# Sequence Changes in a Minibinder Against the Energy Transducer TonB

Target, energy transducer TonB from Burkholderiales: MEEEGTVSLRFLVGADGKVIQSEVEKSSGFKRLDEAARAGLSKCAFKPATVDGKPEQGWASMKYTWRLE

Starting binder, 89 residues: SNALLSLLAAALQAILTVIPVFREMGVKKLRQTMTDENTGNTVTIDLEFDENGEDISATVVAVDADGNEEVFDLTYDEMRDLFEELESQ

Modelled complex:
């Protein structure tokens, strides 16, 4: 069992704040946790990018880290 | 809306989604950290399962890039309720 891991994720966030596409950018080495994090976070709403004050789609990056004990 | 509150909602959703995986693995304590690379905000959740792996206690710390923080001590149901409240805004 891994004692710690980090998955790097990127999400394409639409102008409405919903996730259009999600990717595991760098695996933690534990596929079940990578997929659980990606899938769970894909259901969230995020603040969209803006251009000239207008919401537009854009990529957001997140790191998700766990440490056992 | 507040970028830190959005990250808090995301961190709560993530921990609620991964709890079954860690429970199945027999984990008793874990720390989850979620960092929004665009803002520098972080949310950390220290989570413990009870002896039977059923009841959960969590300490949730949300910190913005300036060091302002919010701290919550929550059960599983309280984490779910907080997530739902944040998403309703």
């Amino acid at each position: 069992m891994e004692e710690e891991g980090t998955v790097s994720l990127r999400f394409l966030v639409g102008a409405d704040g919903k996730v259009i596409q999600s990717e595991v950018e760098k695996s933690s080495g534990f596929k079940r946790l990578d997929e659980a994090a990606r899938a769970g976070l894909s259901k969230c709403a995020f603040k969209p990018a803006t251009v000239d004050g207008k919401p537009e789609q854009g990529w957001a990056s997140m790191k998700y880290t766990w440490r056992l004990e | 809306s507040n970028a830190l509150l959005s990250l808090l909602a995301a961190a709560l959703q993530a921990i609620l989604t991964v709890i079954p995986v860690f429970r199945e693995m027999g984990v008793k304590k874990l720390r989850q950290t979620m960092t929004d690379e665009n803002t520098g905000n972080t949310v950390t959740i220290d989570l413990e399962f009870d002896e039977n792996g059923e009841d959960i206690s969590a300490t949730v710390v949300a910190v913005d890039a300036d060091g302002n923080e919010e701290v919550f001590d929550l059960t599983y149901d309280e984490m779910r309720d907080l997530f739902e409240e944040l998403e309703s805004q």

All structures and all effects on binding reported here were computed with prediction models; none was measured in a laboratory.

## Ser1 to Thr and Arg31 to Asn

Ser1, in the loop before the first helix, had no lasting contact with the target. Arg31, in the binder's first strand, formed a backbone hydrogen bond with the target's Arg67. Introduced into the starting design, the two changes were predicted to produce a loss in binding, so neither was kept. Thr1 still touched nothing, and Asn31 kept the backbone bond. The binder's Asp36 even gained contact with the target's Met62, so the contacts do not explain the loss.

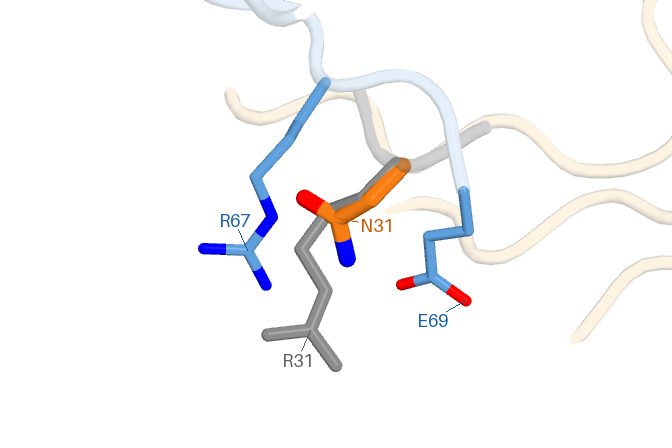
Arg31 to Asn near the target's Arg67 and Glu69, with the old side chain in gray, the new one in orange and target residues in blue. Only one of the repeated predictions is pictured each time, with dashes for its possible hydrogen bonds; the description keeps to bonds found in a majority of the models.

## Phe22 to Trp

Phe22, on the first helix, lay against the target's Leu33, Trp66 and Leu68. Predicted outcome for Phe22 to Trp: a binder likely on par with the best design so far, which stayed as it was. Trp22 held all three contacts and added the target's Met1. Both side chains are large and aromatic, which probably lets either one cover this greasy patch.

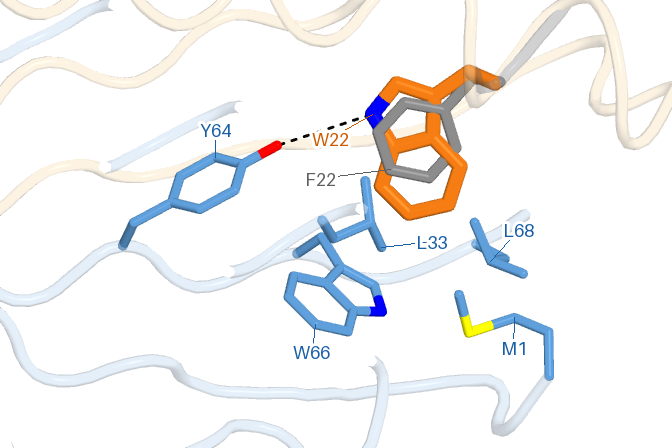
Phe22 to Trp, with the target's Met1, Leu33, Tyr64, Trp66 and Leu68.

## Gln13 to Phe and Glu24 to Ala

Both residues sit on the first helix. Gln13 touched the target's Gly40 and Cys44, while Glu24 formed a salt bridge with the target's Arg32. According to the prediction, the double variant bound the target worse than the best design so far, and it was dropped. Phe13 met the target's Gly40 and Lys43, and Ala24 reached nothing. Nearby, the binder's Ala10 exchanged the target's Phe46 for Leu41. The salt bridge was gone, but with two changes and shifting neighbors the loss cannot be pinned on it.

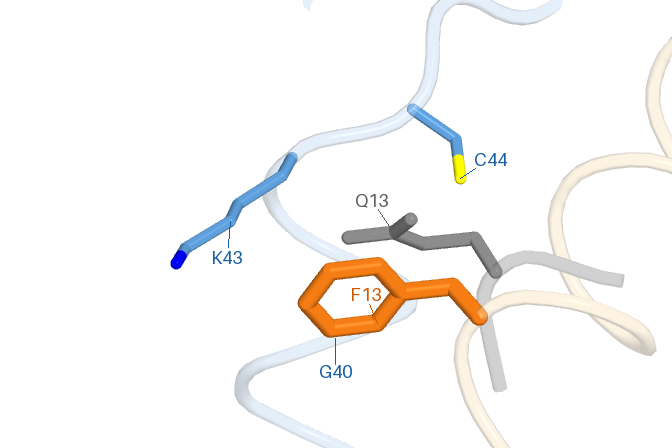
Gln13 to Phe, with the target's Gly40, Lys43 and Cys44.

## Thr17 to Leu

Thr17, midway along the first helix, touched the target's Ala36. The Leu17 variant was modelled as associating with the target as readily as the best design so far, and it was not carried forward. Leu17 made only light contact with the target's Ala36 and Gly40. The added greasy bulk apparently found little to cover here.

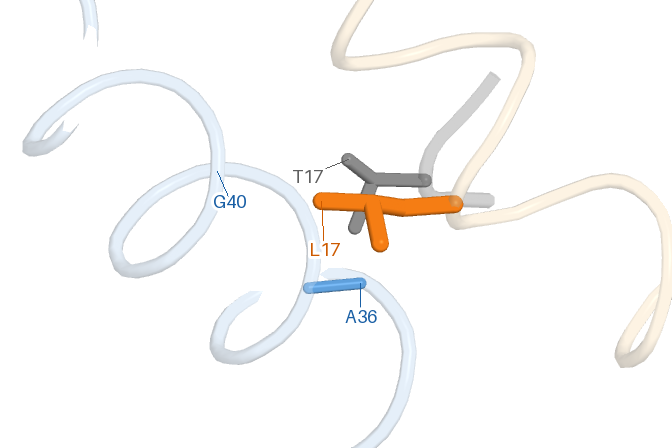
Thr17 to Leu beside the target's Ala36 and Gly40.

## Ala14 to Val and Val21 to Leu

Ala14 and Val21 share the first helix. Ala14 rested on the target's Leu41 and Tyr64, and Val21 on the target's Arg32 and Leu33. Predicted binding with both changes improved, and the pair was carried forward. Val14 kept its contacts and added the target's Ala37; Leu21 kept the same two partners. Each new side chain is larger and still greasy, which probably suits this surface, though the gain cannot be divided between them.

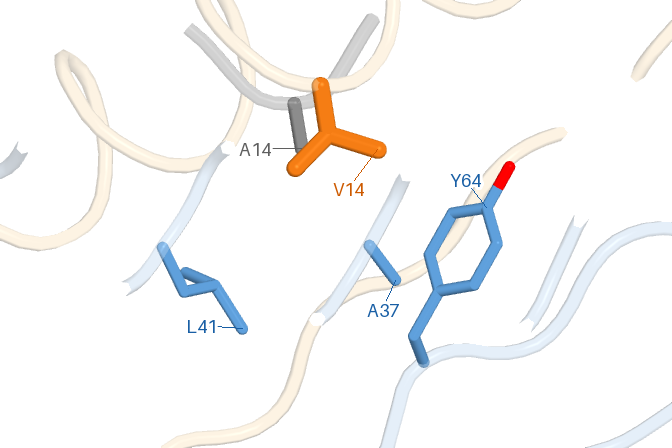
Ala14 to Val, with the target's Ala37, Leu41 and Tyr64.

## Met34 to Leu

Met34, in the first strand, touched the target's Leu41 and Tyr64. The change was predicted to stabilize the complex with the target, and Leu34 was carried forward. It held both contacts and added the target's Met62, although the binder's Val14 let go of the target's Ala37 and Glu37 let go of Met62. As the only change in the round, Leu34 takes the credit; its extra greasy contact is a likely reason.

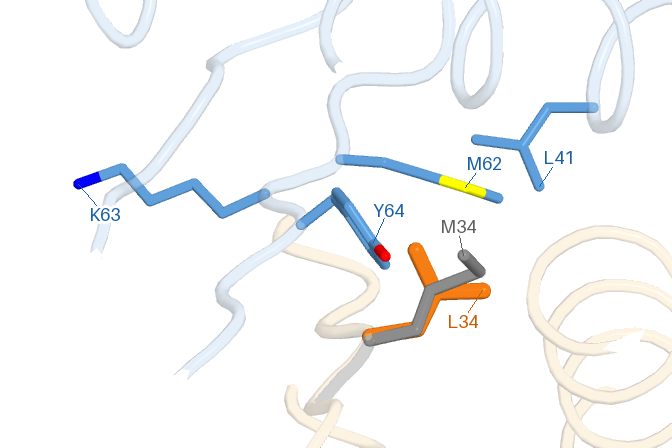
Met34 to Leu, with the target's Leu41, Met62, Lys63 and Tyr64.

## Glu24 to Lys and Glu37 to Leu

Glu24 held its salt bridge with the target's Arg32. Glu37, in the loop after the first strand, formed a backbone hydrogen bond with the target's Ser61 and touched Ser61 and Lys63. Introduced into the best design so far, the pair was predicted to produce no net change in binding, and it was set aside. Lys24 made no lasting contact. Leu37 kept the backbone bond and touched the target's Ser61 and Met62. That greasy contact may have offset the lost salt bridge, but the two were not tested apart.

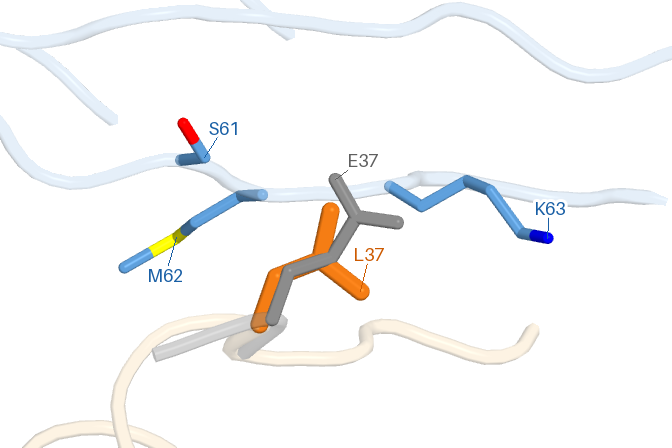
Glu37 to Leu, with the target's Ser61, Met62 and Lys63.

## Thr33 to His and Asn38 to Thr

Thr33, in the first strand, formed a backbone hydrogen bond with the target's Thr65. Asn38, in the following loop, used its side chain to hydrogen-bond the backbone of the target's Ser61. Predicted outcome for the pair: a binder likely looser than the best design so far, which remained in place. His33 kept its backbone bond, whereas Thr38 lost the hydrogen bond and only grazed the target's Ala60 and Ser61. That missing bond is a plausible cause, though His33 may have contributed.

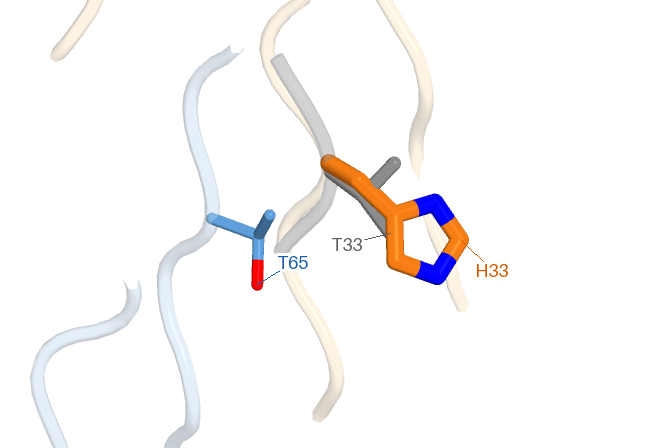
Thr33 to His beside the target's Thr65.

## Val27 to Thr and Asp36 to Met

Val27, in the loop after the first helix, rested on the target's Leu68. Asp36, at the end of the first strand, lightly touched the target's Ser61 and Met62. According to the prediction, the variant bound the target no differently from the best design so far, so neither change was adopted. Thr27 had a weaker hold on Leu68, while Met36 reached the target's Phe46 and Met62. Elsewhere, the binder's Leu7 lost Met62 and Leu21 lost Leu33, so gains and losses may have cancelled.

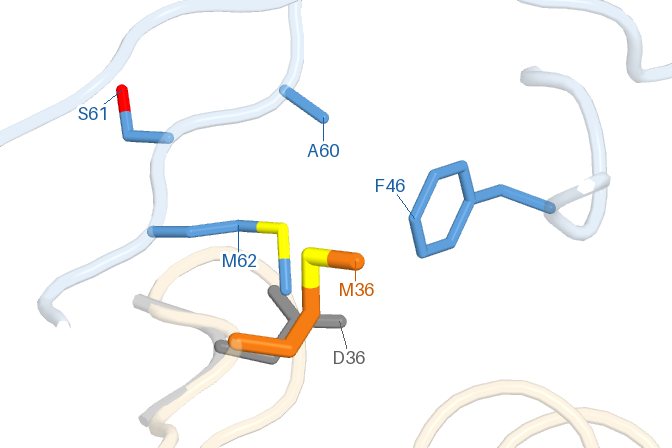
Asp36 to Met, with the target's Phe46, Ala60, Ser61 and Met62.

## Lys28 to Arg

Lys28, in the loop before the first strand, had no lasting contact with the target. The Arg28 variant was expected to associate as readily as the best design so far, and Lys28 was retained. Arg28 touched nothing either. Swapping one positive charge for another away from the interface would be expected to matter little.

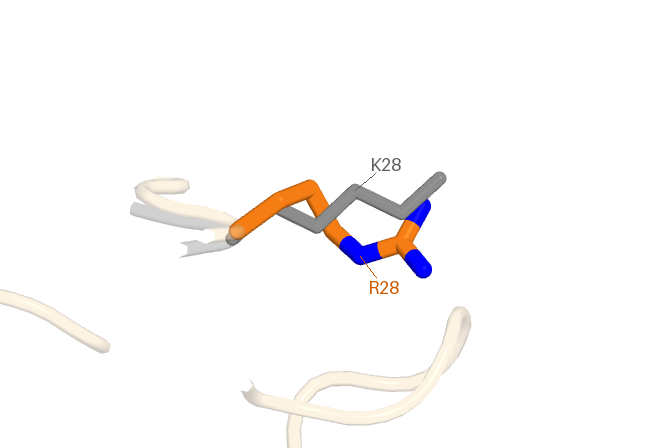
Lys28 to Arg, where no target residue is close enough to be drawn.

## Gln13 to Phe and Lys29 to Asn

Gln13 touched the target's Gly40 and Cys44. Lys29, opening the first strand, formed a backbone hydrogen bond with the target's Glu69 and lay against it. Predicted binding held level, and neither change was kept. Phe13 touched the target's Gly40, Lys43 and Cys44, and Asn29 preserved both of its contacts. Phe13 therefore carried no visible penalty in this pairing, unlike its earlier one with Ala24.

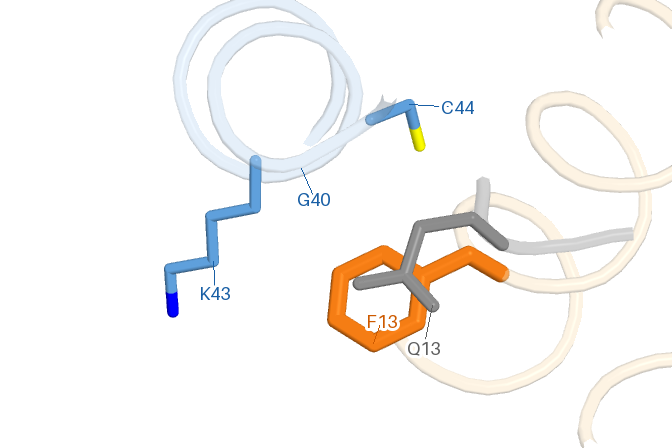
Gln13 to Phe in the Lys29 to Asn background, with the target's Gly40, Lys43 and Cys44.

## Val18 to Pro and Thr33 to Ile

Val18, on the first helix, made light contact with the target's Leu33, Ala36 and Tyr64. Thr33 held its backbone bond to the target's Thr65. Together the changes were predicted to destabilize the complex, and both were discarded. All of these contacts survived. Proline fits poorly within a helix, which makes Pro18 the more likely problem, but the pair was not separated.

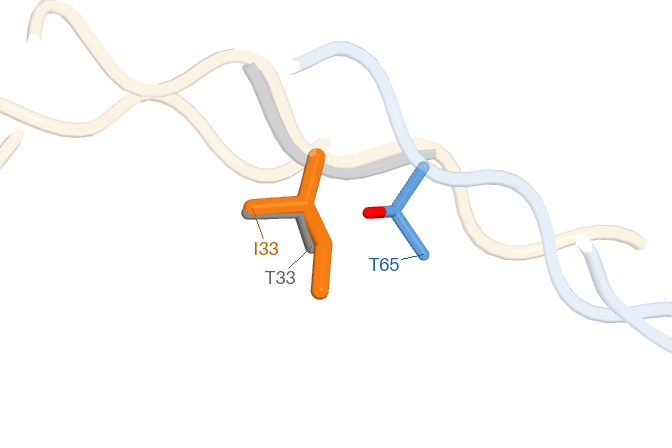
Thr33 to Ile beside the target's Thr65.

## Arg31 to Phe and Gln32 to His

Arg31 formed its backbone bond with the target's Arg67. Its strand neighbor Gln32 touched the target's Tyr64 and hydrogen-bonded to it. Introduced into the best design so far, the pair was predicted to produce a loss in binding and went no further. Phe31 kept the backbone bond and also touched Arg67. His32 still touched Tyr64 but lost the hydrogen bond, a plausible contributor. Replacing Arg31 had also accompanied an earlier loss, so its role remains open.

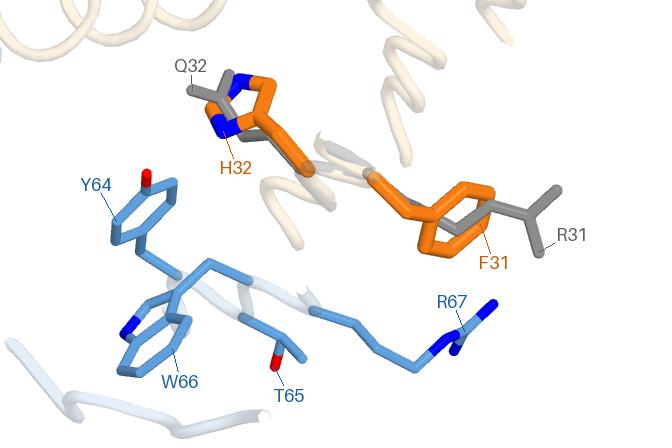
Arg31 to Phe and Gln32 to His, with the target's Tyr64, Thr65, Trp66 and Arg67.

## Val27 to Phe and Thr33 to Tyr

Val27 rested on the target's Leu68, and Thr33 held its backbone bond to the target's Thr65. Predicted outcome for the pair: a binder likely far looser than the best design so far, which was left unaltered. Phe27 still met Leu68, and Tyr33 kept the backbone bond while also touching Thr65. The contacts do not account for so large a loss. Crowding by two bulky aromatic rings is possible.

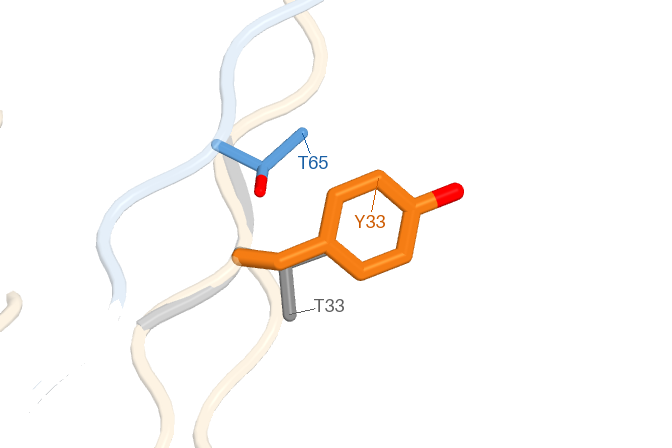
Thr33 to Tyr beside the target's Thr65.

## Thr17 to Asp and Thr33 to Ile

Thr17 touched the target's Ala36, and Thr33 again held its backbone bond to the target's Thr65. According to the prediction, the double variant bound the target better than the best design so far, and both changes were carried forward. Asp17 formed a salt bridge with the target's Lys43, which the binder's Gln13 now also touched. Ile33 kept the backbone bond. The new pairing of opposite charges is a likely source of the gain, but Ile33 may share in it.

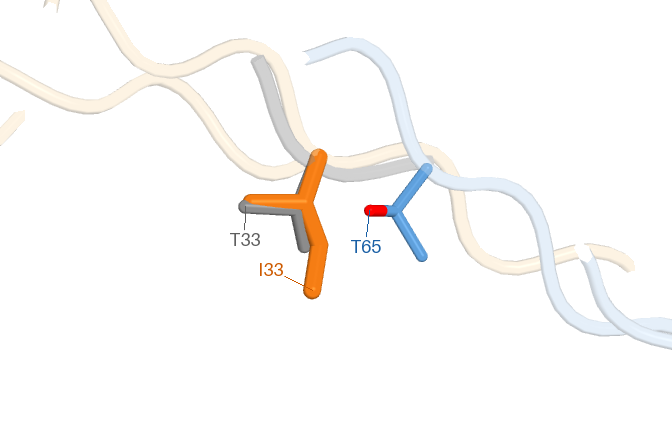
Thr33 to Ile in the Thr17 to Asp background, beside the target's Thr65.

## Phe22 to Asn and Ile33 to Phe

Phe22 now touched the target's Leu33 and Leu68, and Ile33 held the backbone bond to the target's Thr65. The double variant was modelled as associating far less readily than the best design so far, and it was rejected. Asn22 only grazed the target's Trp66 and Leu68. Phe33 kept its backbone bond and touched Thr65. A small polar side chain is a poor cover for a greasy patch, which probably contributed, though Phe33 cannot be cleared.

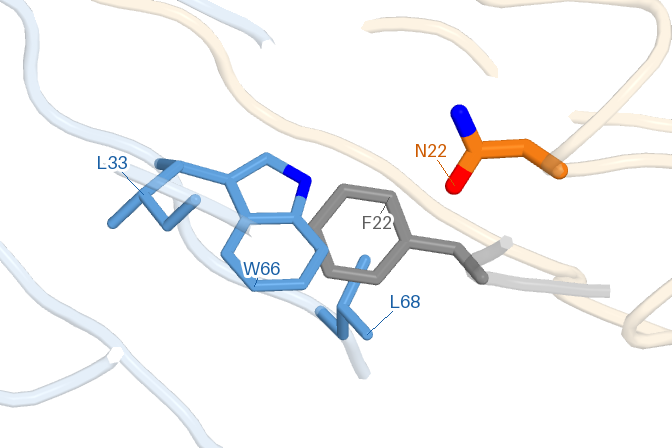
Phe22 to Asn, with the target's Leu33, Trp66 and Leu68.

## Leu34 to Ile and Thr35 to Ile

Leu34 rested on the target's Leu41, and Thr35, next in the strand, formed a backbone hydrogen bond with the target's Lys63. Predicted binding worsened, and Leu34 and Thr35 stayed. Ile34 touched the target's Tyr64 instead of Leu41, while Ile35 kept its backbone bond. The lost Leu41 contact may matter, but the round does not separate the two.

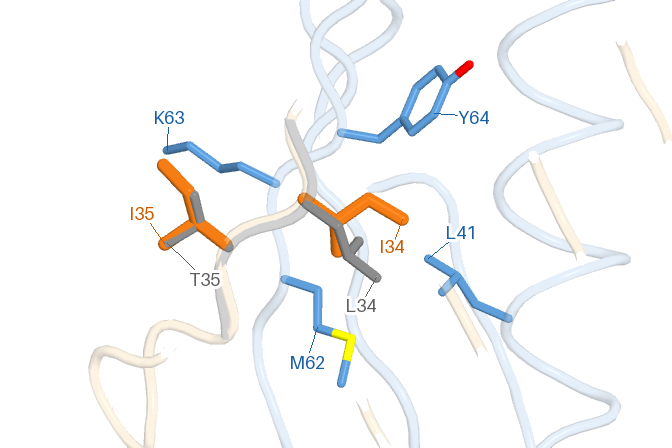
Leu34 to Ile and Thr35 to Ile, with the target's Leu41, Met62, Lys63 and Tyr64.

## Ala10 to Ile and Thr35 to Trp

Ala10, on the first helix, touched the target's Cys44 and Phe46. Thr35 held its backbone bond to the target's Lys63. The pair was predicted to destabilize the complex strongly, and it was not kept. The binder shifted on the target: Ile10 retained only Phe46, the backbone of Trp35 bonded to Ser61 instead, and Gln13 lost Gly40 and Lys43. The added bulk may have forced the move, but which residue was responsible is unclear.

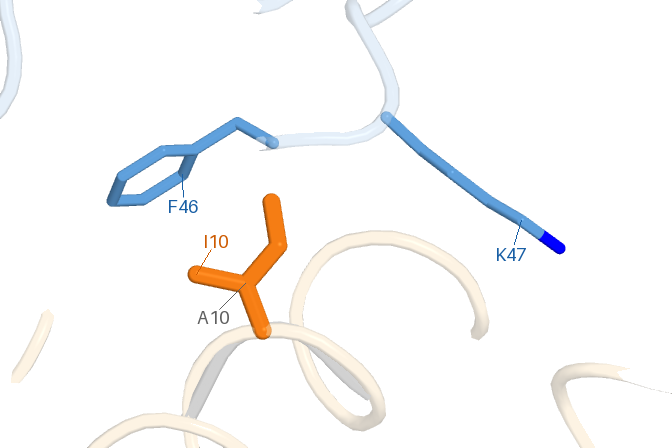
Ala10 to Ile, with the old binder laid onto the new pose and the target's Phe46 and Lys47 shown.

## Leu21 to Gln

Leu21, on the first helix, rested on the target's Arg32 and Leu33. Introduced alone into the best design so far, the change was predicted to produce a loss in binding, and Leu21 was retained. Gln21 only skimmed the same two residues. A polar side chain probably covers the greasy Leu33 less well.

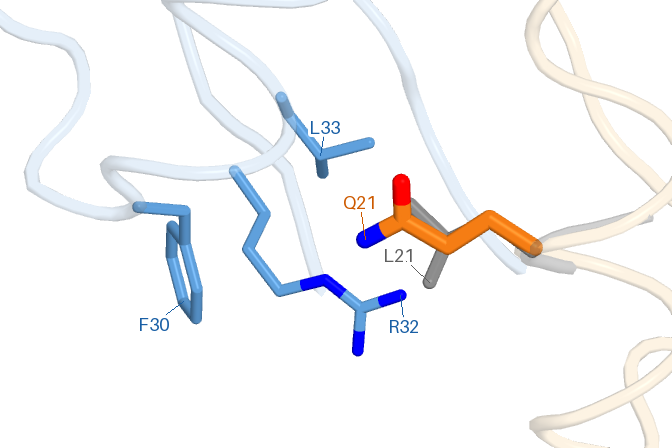
Leu21 to Gln, with the target's Phe30, Arg32 and Leu33.

## The overall best design

The best design overall carried Val14, Asp17, Leu21, Ile33 and Leu34, and was predicted to bind far better than the starting design.

Final binder: SNALLSLLAAALQVILDVIPLFREMGVKKLRQILTDENTGNTVTIDLEFDENGEDISATVVAVDADGNEEVFDLTYDEMRDLFEELESQ

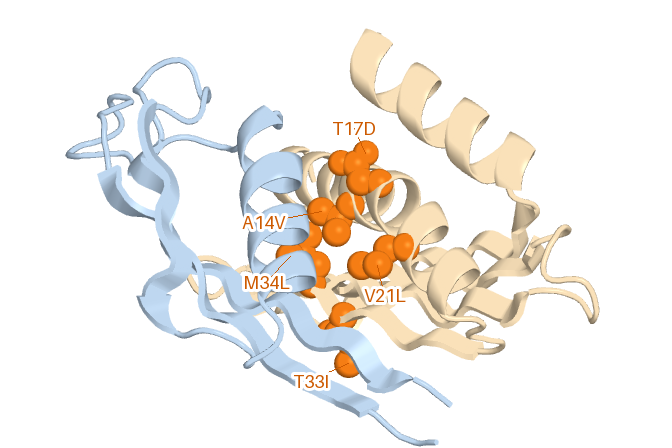
The whole final complex, with the target in pale blue, the binder in pale orange and side chains that differ from the start as orange spheres.

## What this target wants from a binder

The predictions favor a helix with a greasy face against the target's Leu33, Leu41, Tyr64 and Leu68. Position 21 wants Leu, not Gln, and position 22 a large aromatic: Phe and Trp were level, while Asn came with a large loss in a pair. Val14 arrived with Leu21, so its own share is unknown. Ala10 is best left small, though its one replacement was also paired.

Charge is favored where it meets its opposite. Asp17 facing the target's Lys43 came with a gain, shared with Ile33, while Leu17 gave none. Glu24 pairs with the target's Arg32 but looks less critical, since Lys24 was tolerated alongside Leu37.

The strand at positions 29 to 37 pairs with the target through its backbone, yet its side chains still matter. Leu34 outdid Met34, and Ile34 did worse in a pair. His, Tyr and Phe at position 33 all accompanied losses, while Ile33 went both ways. Changes at Arg31 and Thr35 also came only with losses, always in pairs. Gln32 and Asn38 are worth keeping for their side-chain hydrogen bonds.

The predictions advise against polar residues on the greasy helix face, proline within the helix and bulky aromatics in the strand. Lys28, which touches nothing, can become Arg at no predicted cost.